# Design review: a minibinder against ribosomal protein eS4

The target was small ribosomal subunit protein eS4 from Nitrososphaerota, possibly a single domain of it: MEERFTVDGITRKSLHHGVGLMDVIELQGVPEVYRLVPKDLTVLKPITINASEKTKKLLKVTKKVTIKGKKTQIGFHDGRNLISDAKVNVGDTCLVQVPETKILDVIKLEKGVQVIVTSGVNVGKTGKIAEIEGGTFVLPQRALVDIDDRQIEIPSDLVMAVGKDKPVIQIQ

The starting design was a 77-residue minibinder: DEHYEGFFELIEEFLEDLKDGEMTEEDIQFAEILLWIVEHLKKKAERRGDDDEVIERLEEIYEELKEALEKYEEENQ

A model of the two together, with the target as the first chain:
């Protein structure tokens, strides 16, 4: 079987496969390994990463459902689901090992963590959360993020936690 | 492998498919990613002093990807 290209360590036969945020890409004949990260105009940008990180991916938790037997199903931004007893909330980020989707670490979306902006006018910028506000029925949750020596209020849907003091994997 | 033979085969097949059919949104997204990758591979090949044939092939692929993206924009504006 010919290795054409891989996404998150899974072989694909052609380049017509869809790709998304934080995907790890390897191309036949190219020694570099790439990660797709946010760029201007909601377009993803490949960055070259160290091959030692090719099995690591950041996944934002987008849903959490209790299922039969008191088990929890966690849904992620790239469409994956995982049954796990990991203590996570919607909006948190998991560092996972791919292709098998094994949780290696959890980064809570909270004051003091580093985030990257995934969409909107500030896409691609990084900064620390100064405060989390809202998250009630009436007020959607928002993050106040220190970007370029300013505090900018950004909806939590548009940010992704990437680490405490620094990103836990290369994202720039 | 620094001669990029497998990459050229992969990209040429992709480009040929785009010419034969309609480009999807997934195709556009990936073509933009490939444009970035090809440009960086070309710069790396130039710094290493790779054969001129490799560098020129990378440039041809770059221009073909760019043309495909421009055609899509014209047809969808």
């Amino acid at each position: 079987m010919e290795e054409r290209f891989t996404v998150d360590g899974i072989t694909r036969k052609s380049l017509h496969h869809g790709v998304g945020l934080m995907d790890v890409i390897e191309l036949q004949g190219v020694p570099e390994v790439y990660r797709l990260v946010p760029k201007d105009l909601t377009v993803l940008k490949p960055i070259t990463i160290n091959a030692s990180e090719k099995t690591k991916k950041l996944l934002k938790v987008t849903k959490k459902v209790t299922i039969k037997g008191k088990k929890t199903q966690i849904g992620f931004h790239d469409g994956r689901n995982l049954i796990s007893d990991a203590k996570v909330n919607v909006g948190d980020t998991c560092l996972v090992q791919v292709p098998e989707t094994k949780i290696l670490d959890v980064i809570k979306l909270e004051k003091g963590v580093q985030v990257i902006v995934t969409s909107g006018v500030n896409v691609g910028k990084t900064g620390k959360i100064a405060e989390i506000e809202g998250g009630t029925f009436v007020l959607p949750q928002r993050a106040l993020v220190d970007i370029d020596d300013r505090q900018i209020e950004i909806p939590s849907d548009l940010v992704m936690a990437v680490g405490k003091d620094k990103p836990v994997i290369q994202i720039q | 492998d620094e001669h990029y033979e497998g990459f050229f085969e992969l990209i040429e097949e992709f480009l040929e498919d785009l010419k034969d059919g309609e480009m999807t949104e997934e195709d556009i997204q990936f073509a933009e990613i490939l444009l970035w990758i090809v440009e960086h591979l070309k710069k790396k090949a130039e710094r290493r002093g790779d054969d001129d044939e490799v560098i020129e092939r990378l440039e041809e692929i770059y221009e073909e990807l760019k043309e495909a993206l421009e055609k899509y924009e014209e047809e969808n504006q």

The site combined strand residues of the target, including Phe5, Leu27, Tyr34, Leu36 and Pro46, with loops carrying Arg4, Leu15 to Val19 and Gln28 to Glu32. The binder met it with two helices. The first ran past target Gln28, Arg4, Leu15 and His16, while the second lay across the hydrophobic strand surface and reached Glu32.

All structures and binding changes here came from a computational model that assessed predicted interfaces, and none was measured. Each mutant carried one binder substitution and was compared with the template, the best design up to that point.

Mutant 1. The binder bearing Gly6Pro was predicted to perform like the template. Gly6, in the first helix, had only grazed target Gln28, and the proline ring rested against it. That added contact brought no evident benefit in this background, and the starting design remained the template.

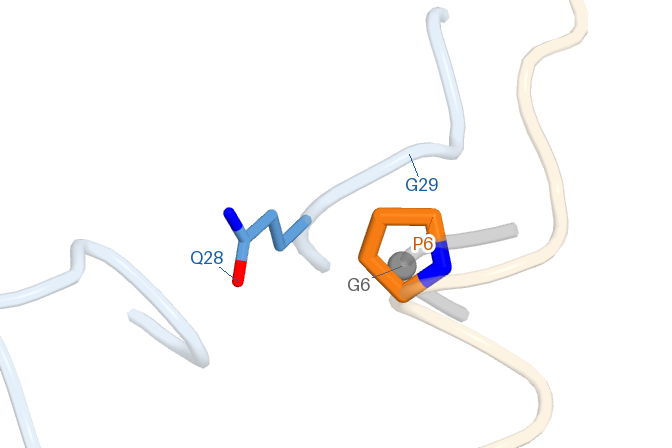
Gly6Pro beside target Gln28 and Gly29, with the old side chain in gray, the new one in orange and target residues in blue. Here and below, any dashes link polar atoms that lie close in one sampled model; the text follows the consensus of the predictions, so the two can differ.

Mutant 2. After Gly21Arg, the binder was expected to bind more tightly. Gly21, in the loop between the helices, had made no steady contact, whereas arginine lay against target His16. Elsewhere, binder Glu13 reached target Leu15, Gln29 met Leu44, and His40 hydrogen-bonded to Glu32. The gain may have come from covering His16, from a better-seated binder overall, or both. Arg21 was carried forward.

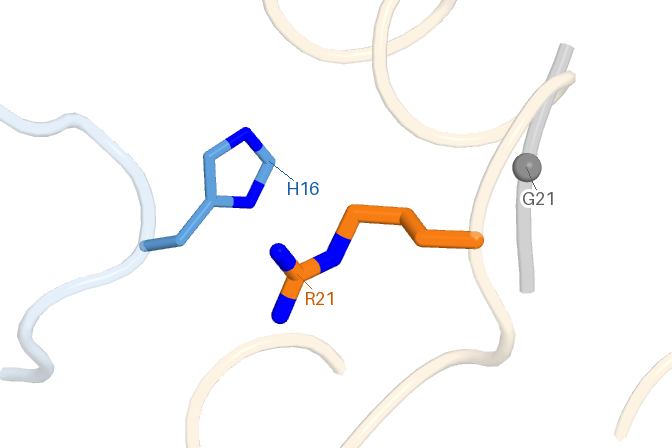
Gly21Arg with target His16.

Mutant 3. The computed outcome of Gln29Leu for engagement of the target was no change. Gln29, in the second helix, had touched target Leu44, and leucine kept that contact while adding Val19. Although these neighbours were hydrophobic, the position appeared to accept a polar side chain equally well. Gln29 stayed.

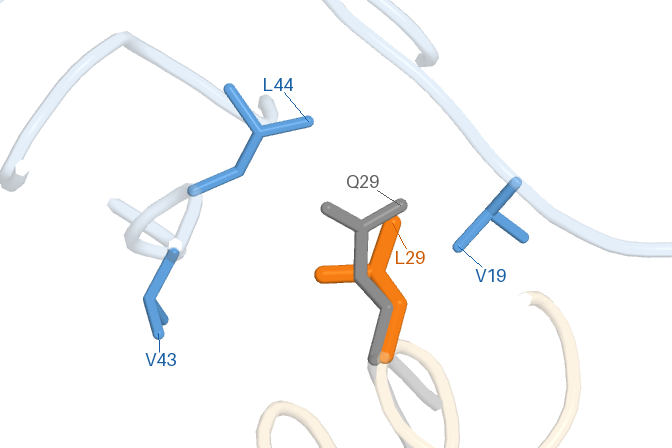
Gln29Leu with target Val19, Val43 and Leu44.

Mutant 4. Leu10Arg produced much weaker predicted binding. Leu10, in the first helix, had nestled against target Arg4 and Leu15; arginine only brushed these and Gln28. Binder Glu13 lost its salt bridge to Arg4 and its contact with Leu15, and Asp27 lost its hydrogen bond to His16, although Arg21 gained one. A long cation probably suited neither the hydrophobic surface nor the nearby charge of Arg4. Leu10 was kept.

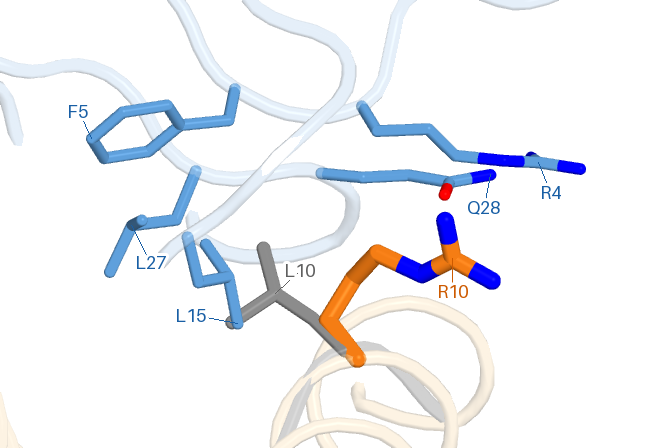
Leu10Arg with target Arg4, Phe5, Leu15, Leu27 and Gln28.

Mutant 5. The binder bearing Glu2Tyr fell far below the template in the model. Glu2, near the N-terminus, had scarcely reached target Pro31. Tyrosine leaned on it, and binder Tyr4 met target Val30. However, binder Phe7 lost its backbone hydrogen bond to Gln28, Phe30 left Val19, and His40 lost its bond to Glu32. The new local contacts may have come at the expense of the wider fit, and the substitution was dropped.

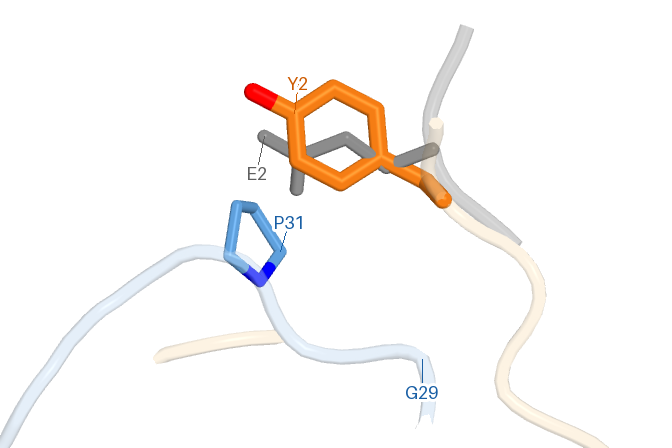
Glu2Tyr with target Gly29 and Pro31.

Mutant 6. After Ile33Val, the binder was predicted to bind as before. Ile33, in the second helix, had spanned target Leu36 and Pro46, while the shorter valine reached only Leu36. The loss may have been tolerable because binder Trp36 and Ile37 also covered Pro46. The template kept isoleucine.

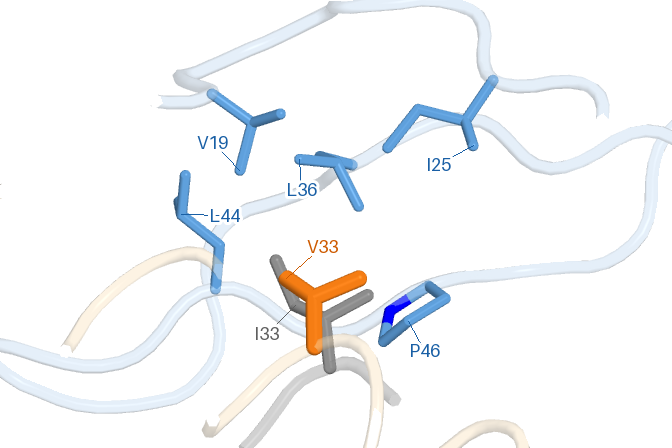
Ile33Val with target Val19, Ile25, Leu36, Leu44 and Pro46.

Mutant 7. For Arg21Tyr, the modelled outcome was no change in engagement. Tyrosine made only glancing contact with target His16, where arginine had lain against it, but binder Leu18 now touched that histidine. This suggested that the earlier gain over glycine did not require a positive charge. Arg21 remained.

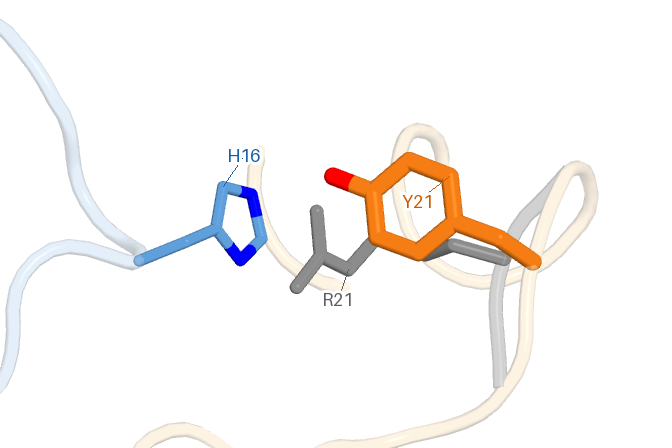
Arg21Tyr with target His16.

Mutant 8. Glu2Val gave weaker computed binding. Like tyrosine, valine made firmer contact with target Pro31 than glutamate had, but this time no other contact changed, so the contacts did not explain the loss. With both replacements faring worse, the binder's N-terminus seemed to prefer a charged or polar residue. Glu2 was retained.

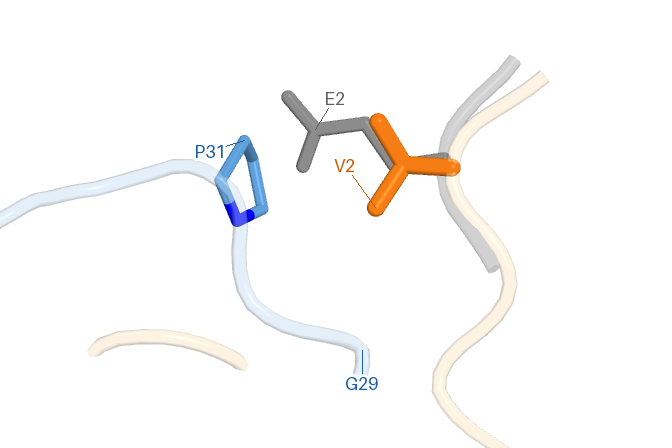
Glu2Val with target Gly29 and Pro31.

Mutant 9. The binder bearing Glu13Asp matched the template in predicted binding. Glu13, in the first helix, had formed a salt bridge with target Arg4 and touched Leu15. Aspartate gave up Leu15 but lay against Arg4 and preserved the bridge, suggesting that charge pairing mattered more than side-chain length. The template was unchanged.

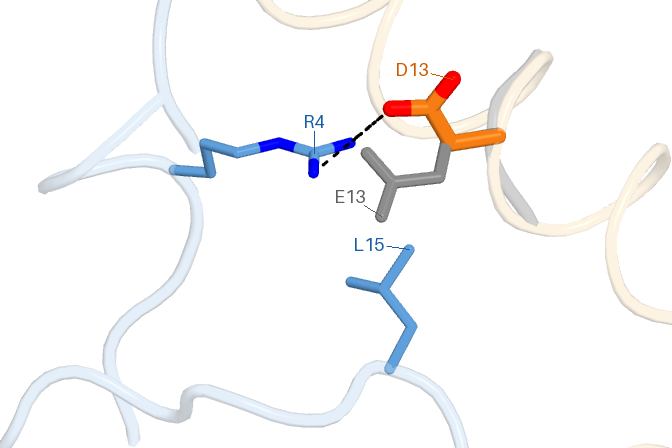
Glu13Asp with target Arg4 and Leu15.

Mutant 10. After Phe7Asp, the binder was expected to bind far more loosely. Phe7, in the first helix, had covered target Leu27 and Val30 and made a backbone hydrogen bond with Gln28. Aspartate kept only a faint touch on Gln28. In the second helix, Gln29 left target Leu44 and His40 traded Glu32 for Tyr34. Replacing an aromatic ring with a small carboxylate probably removed a hydrophobic anchor. Phe7 stayed.

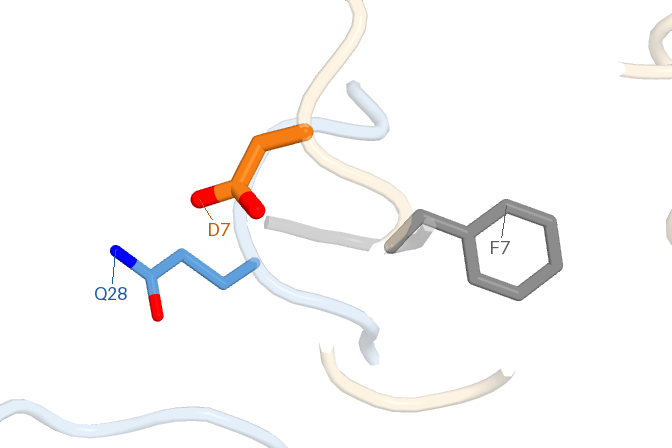
Phe7Asp with target Gln28, the old binder laid onto the new pose.

Mutant 11. The predicted outcome of Phe30Ser was a loss of engagement. From the second helix, Phe30 had filled the space among target Phe5, Leu15 and Val19. Serine instead hydrogen-bonded to the backbone of Leu15. Binder Gln29 shifted from Leu44 to Val19, His40 moved from Glu32 to Tyr34, and Glu13 left Leu15. The new bond apparently could not repay the lost hydrophobic burial, and Phe30 was kept.

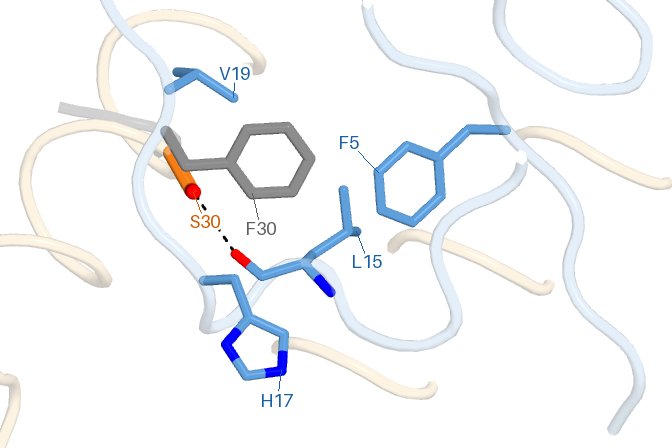
Phe30Ser with target Phe5, Leu15, His17 and Val19.

Mutant 12. His40Met left modelled binding essentially unaltered. His40, in the second helix, had hydrogen-bonded to target Glu32, whereas methionine rested on Tyr34. With both a carboxylate and an aromatic ring within reach, the position seemed able to exchange a polar contact for a nonpolar one. His40 remained in the template.

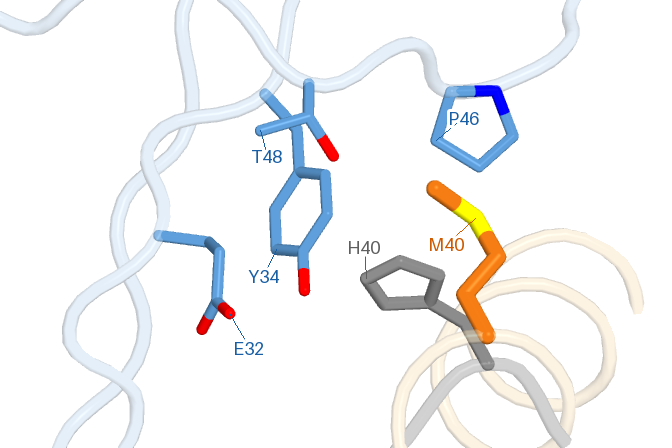
His40Met with target Glu32, Tyr34, Pro46 and Thr48.

Mutant 13. The binder bearing Tyr4Trp was computed to perform about as well as the template. Tyr4, early in the first helix, had skimmed target Gly29 and Val30, and the larger ring settled on Val30. Binder His3 gained a backbone hydrogen bond with Gly29, while Phe7 lost its bond to Gln28 and His40 its bond to Glu32. These changes may have cancelled out, and Tyr4 stayed.

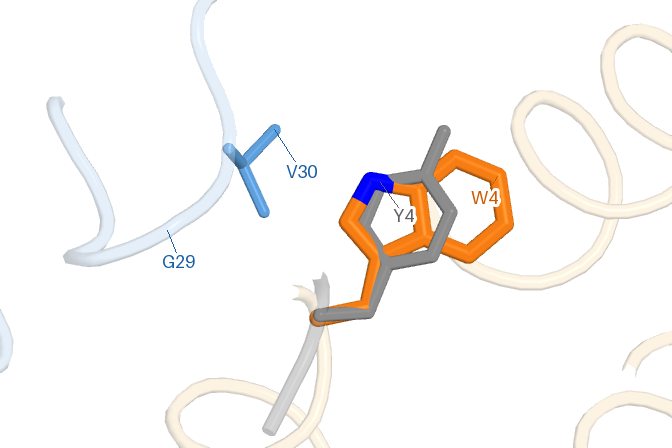
Tyr4Trp with target Gly29 and Val30.

Mutant 14. After Gly6Pro, now made alongside Arg21, the binder was predicted to bind more tightly. Proline again turned a marginal contact with target Gln28 into a firm one. This time binder Tyr4 also settled on Val30, and a backbone hydrogen bond between binder His3 and target Gly29 replaced that between Phe7 and Gln28. Proline is often tolerated in a helix's first turn and may have steadied this end. Since it had been neutral in mutant 1, any benefit seemed to depend on the background. Gly6Pro/Gly21Arg became the template.

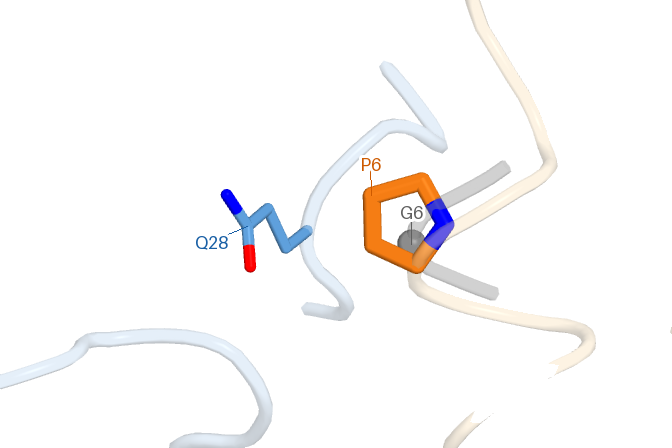
Gly6Pro with target Gln28.

Mutant 15. The modelled outcome of Phe14Met was a loss. Phe14, in the first helix, had bridged target Leu15 and His16, but methionine held only Leu15. Binder Asp17 lost its close packing with His16 and Asp27 its hydrogen bond, although Arg21 gained one. The flat ring probably supported the histidine among its polar partners better than a flexible chain could. Phe14 was retained.

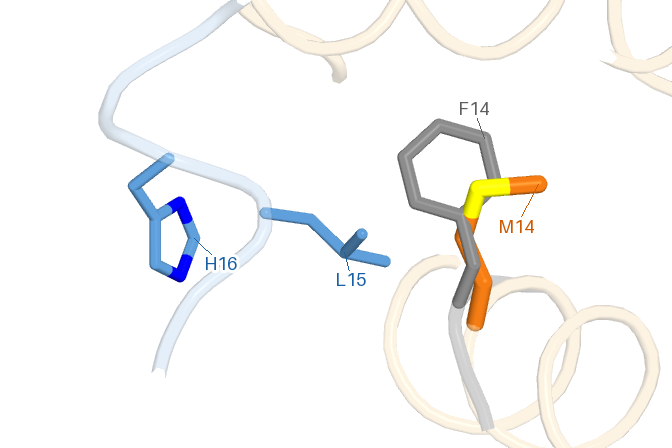
Phe14Met with target Leu15 and His16.

Mutant 16. Leu10Arg, made on the new template, produced much weaker predicted binding. Leucine had by now engaged target Phe5 as well as Arg4 and Leu15, and arginine missed Phe5. Binder Glu13 left Leu15, Phe14 left His16, and Asp17 lost its hydrogen bond to His16, while Glu2 came near the like charge of target Glu32. In both backgrounds, arginine thus appeared to unsettle contacts well beyond its own. Leu10 stayed.

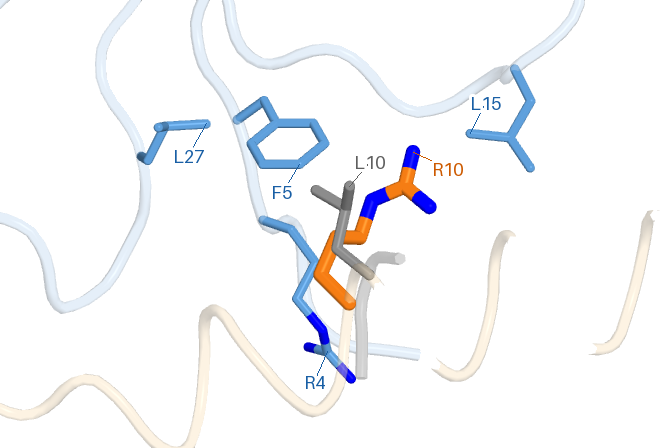
Leu10Arg with target Arg4, Phe5, Leu15 and Leu27.

Mutant 17. The binder bearing Ile33Val was predicted to be on a par with the current template. Isoleucine had here reached target Leu36, Leu44, Lys45 and Pro46, and valine kept only Leu36. Binder Gln29 gained contact with Val19, and His40 a hydrogen bond to Tyr34, perhaps in compensation. As before, a smaller branched hydrophobe seemed sufficient, but it was not adopted.

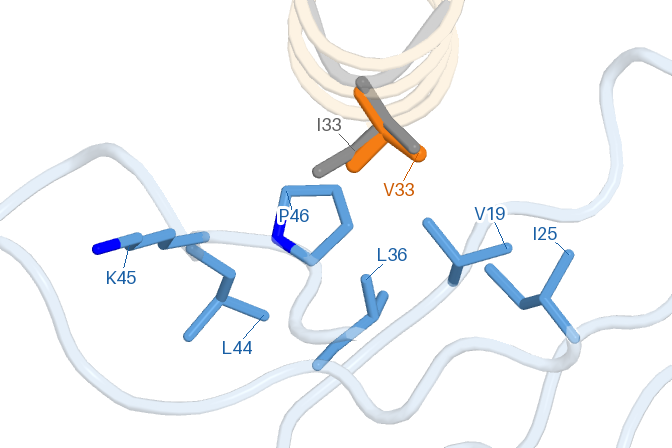
Ile33Val with target Val19, Ile25, Leu36, Leu44, Lys45 and Pro46.

Mutant 18. After Leu10Phe, the binder was expected to bind more loosely. The ring kept leucine's contacts with target Arg4, Phe5 and Leu15 and added Leu27, and binder Phe7 regained its backbone bond to Gln28. Farther along, Phe14 and Asp27 lost their hold on His16 and Glu26 left His17, despite a new hydrogen bond from Arg21 to His16. Together with the arginine results, this suggested that side chains larger than leucine disturbed the fit against the His16 loop. Leu10 was kept.

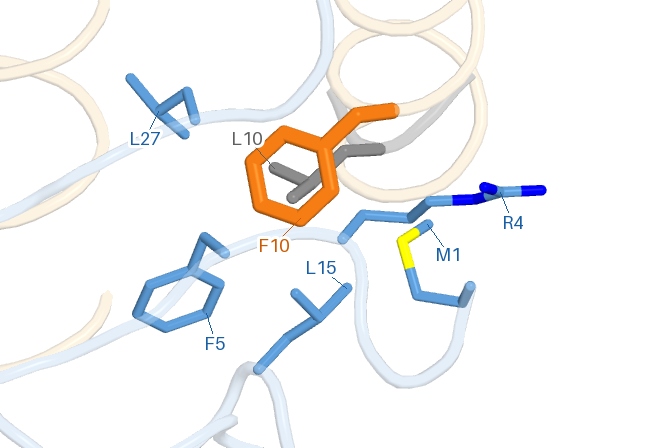
Leu10Phe with target Met1, Arg4, Phe5, Leu15 and Leu27.

The best design overall was Gly6Pro/Gly21Arg, which had a confidently predicted interface and was computed to bind far better than the start: DEHYEPFFELIEEFLEDLKDREMTEEDIQFAEILLWIVEHLKKKAERRGDDDEVIERLEEIYEELKEALEKYEEENQ

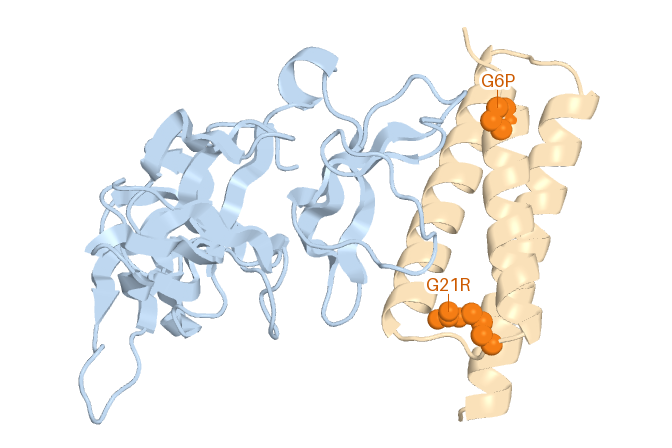
The final complex, with the target in pale blue, the binder in pale orange and the side chains at Pro6 and Arg21 as orange spheres.

The predictions favored a hydrophobic core of binder Phe7 on target Leu27 and Val30, Leu10 on Arg4, Phe5 and Leu15, Phe14 across Leu15 and His16, and Phe30 among Phe5, Leu15 and Val19. Every substitution tried at these positions lowered predicted binding, pointing to aromatic rings at 7, 14 and 30 and a leucine-sized aliphatic at 10. Binder Trp36, Ile37 and Leu41 extended this surface over target Tyr34, Pro46 and Val30, but were not tested.

Around that core, the models favored arginine or tyrosine over glycine at binder position 21, near target His16, and proline at 6 once Arg21 was present. Either acidic residue served at 13, opposite target Arg4. Binder positions 4, 29, 33 and 40 each tolerated the alternative tried. The predictions argued against charge or extra bulk at 10, small polar residues at 7 and 30, methionine at 14, and hydrophobic replacements for Glu2. Added local contact was an unreliable guide, and was best judged alongside what happened to the rest of the interface, particularly around target Leu15 and His16.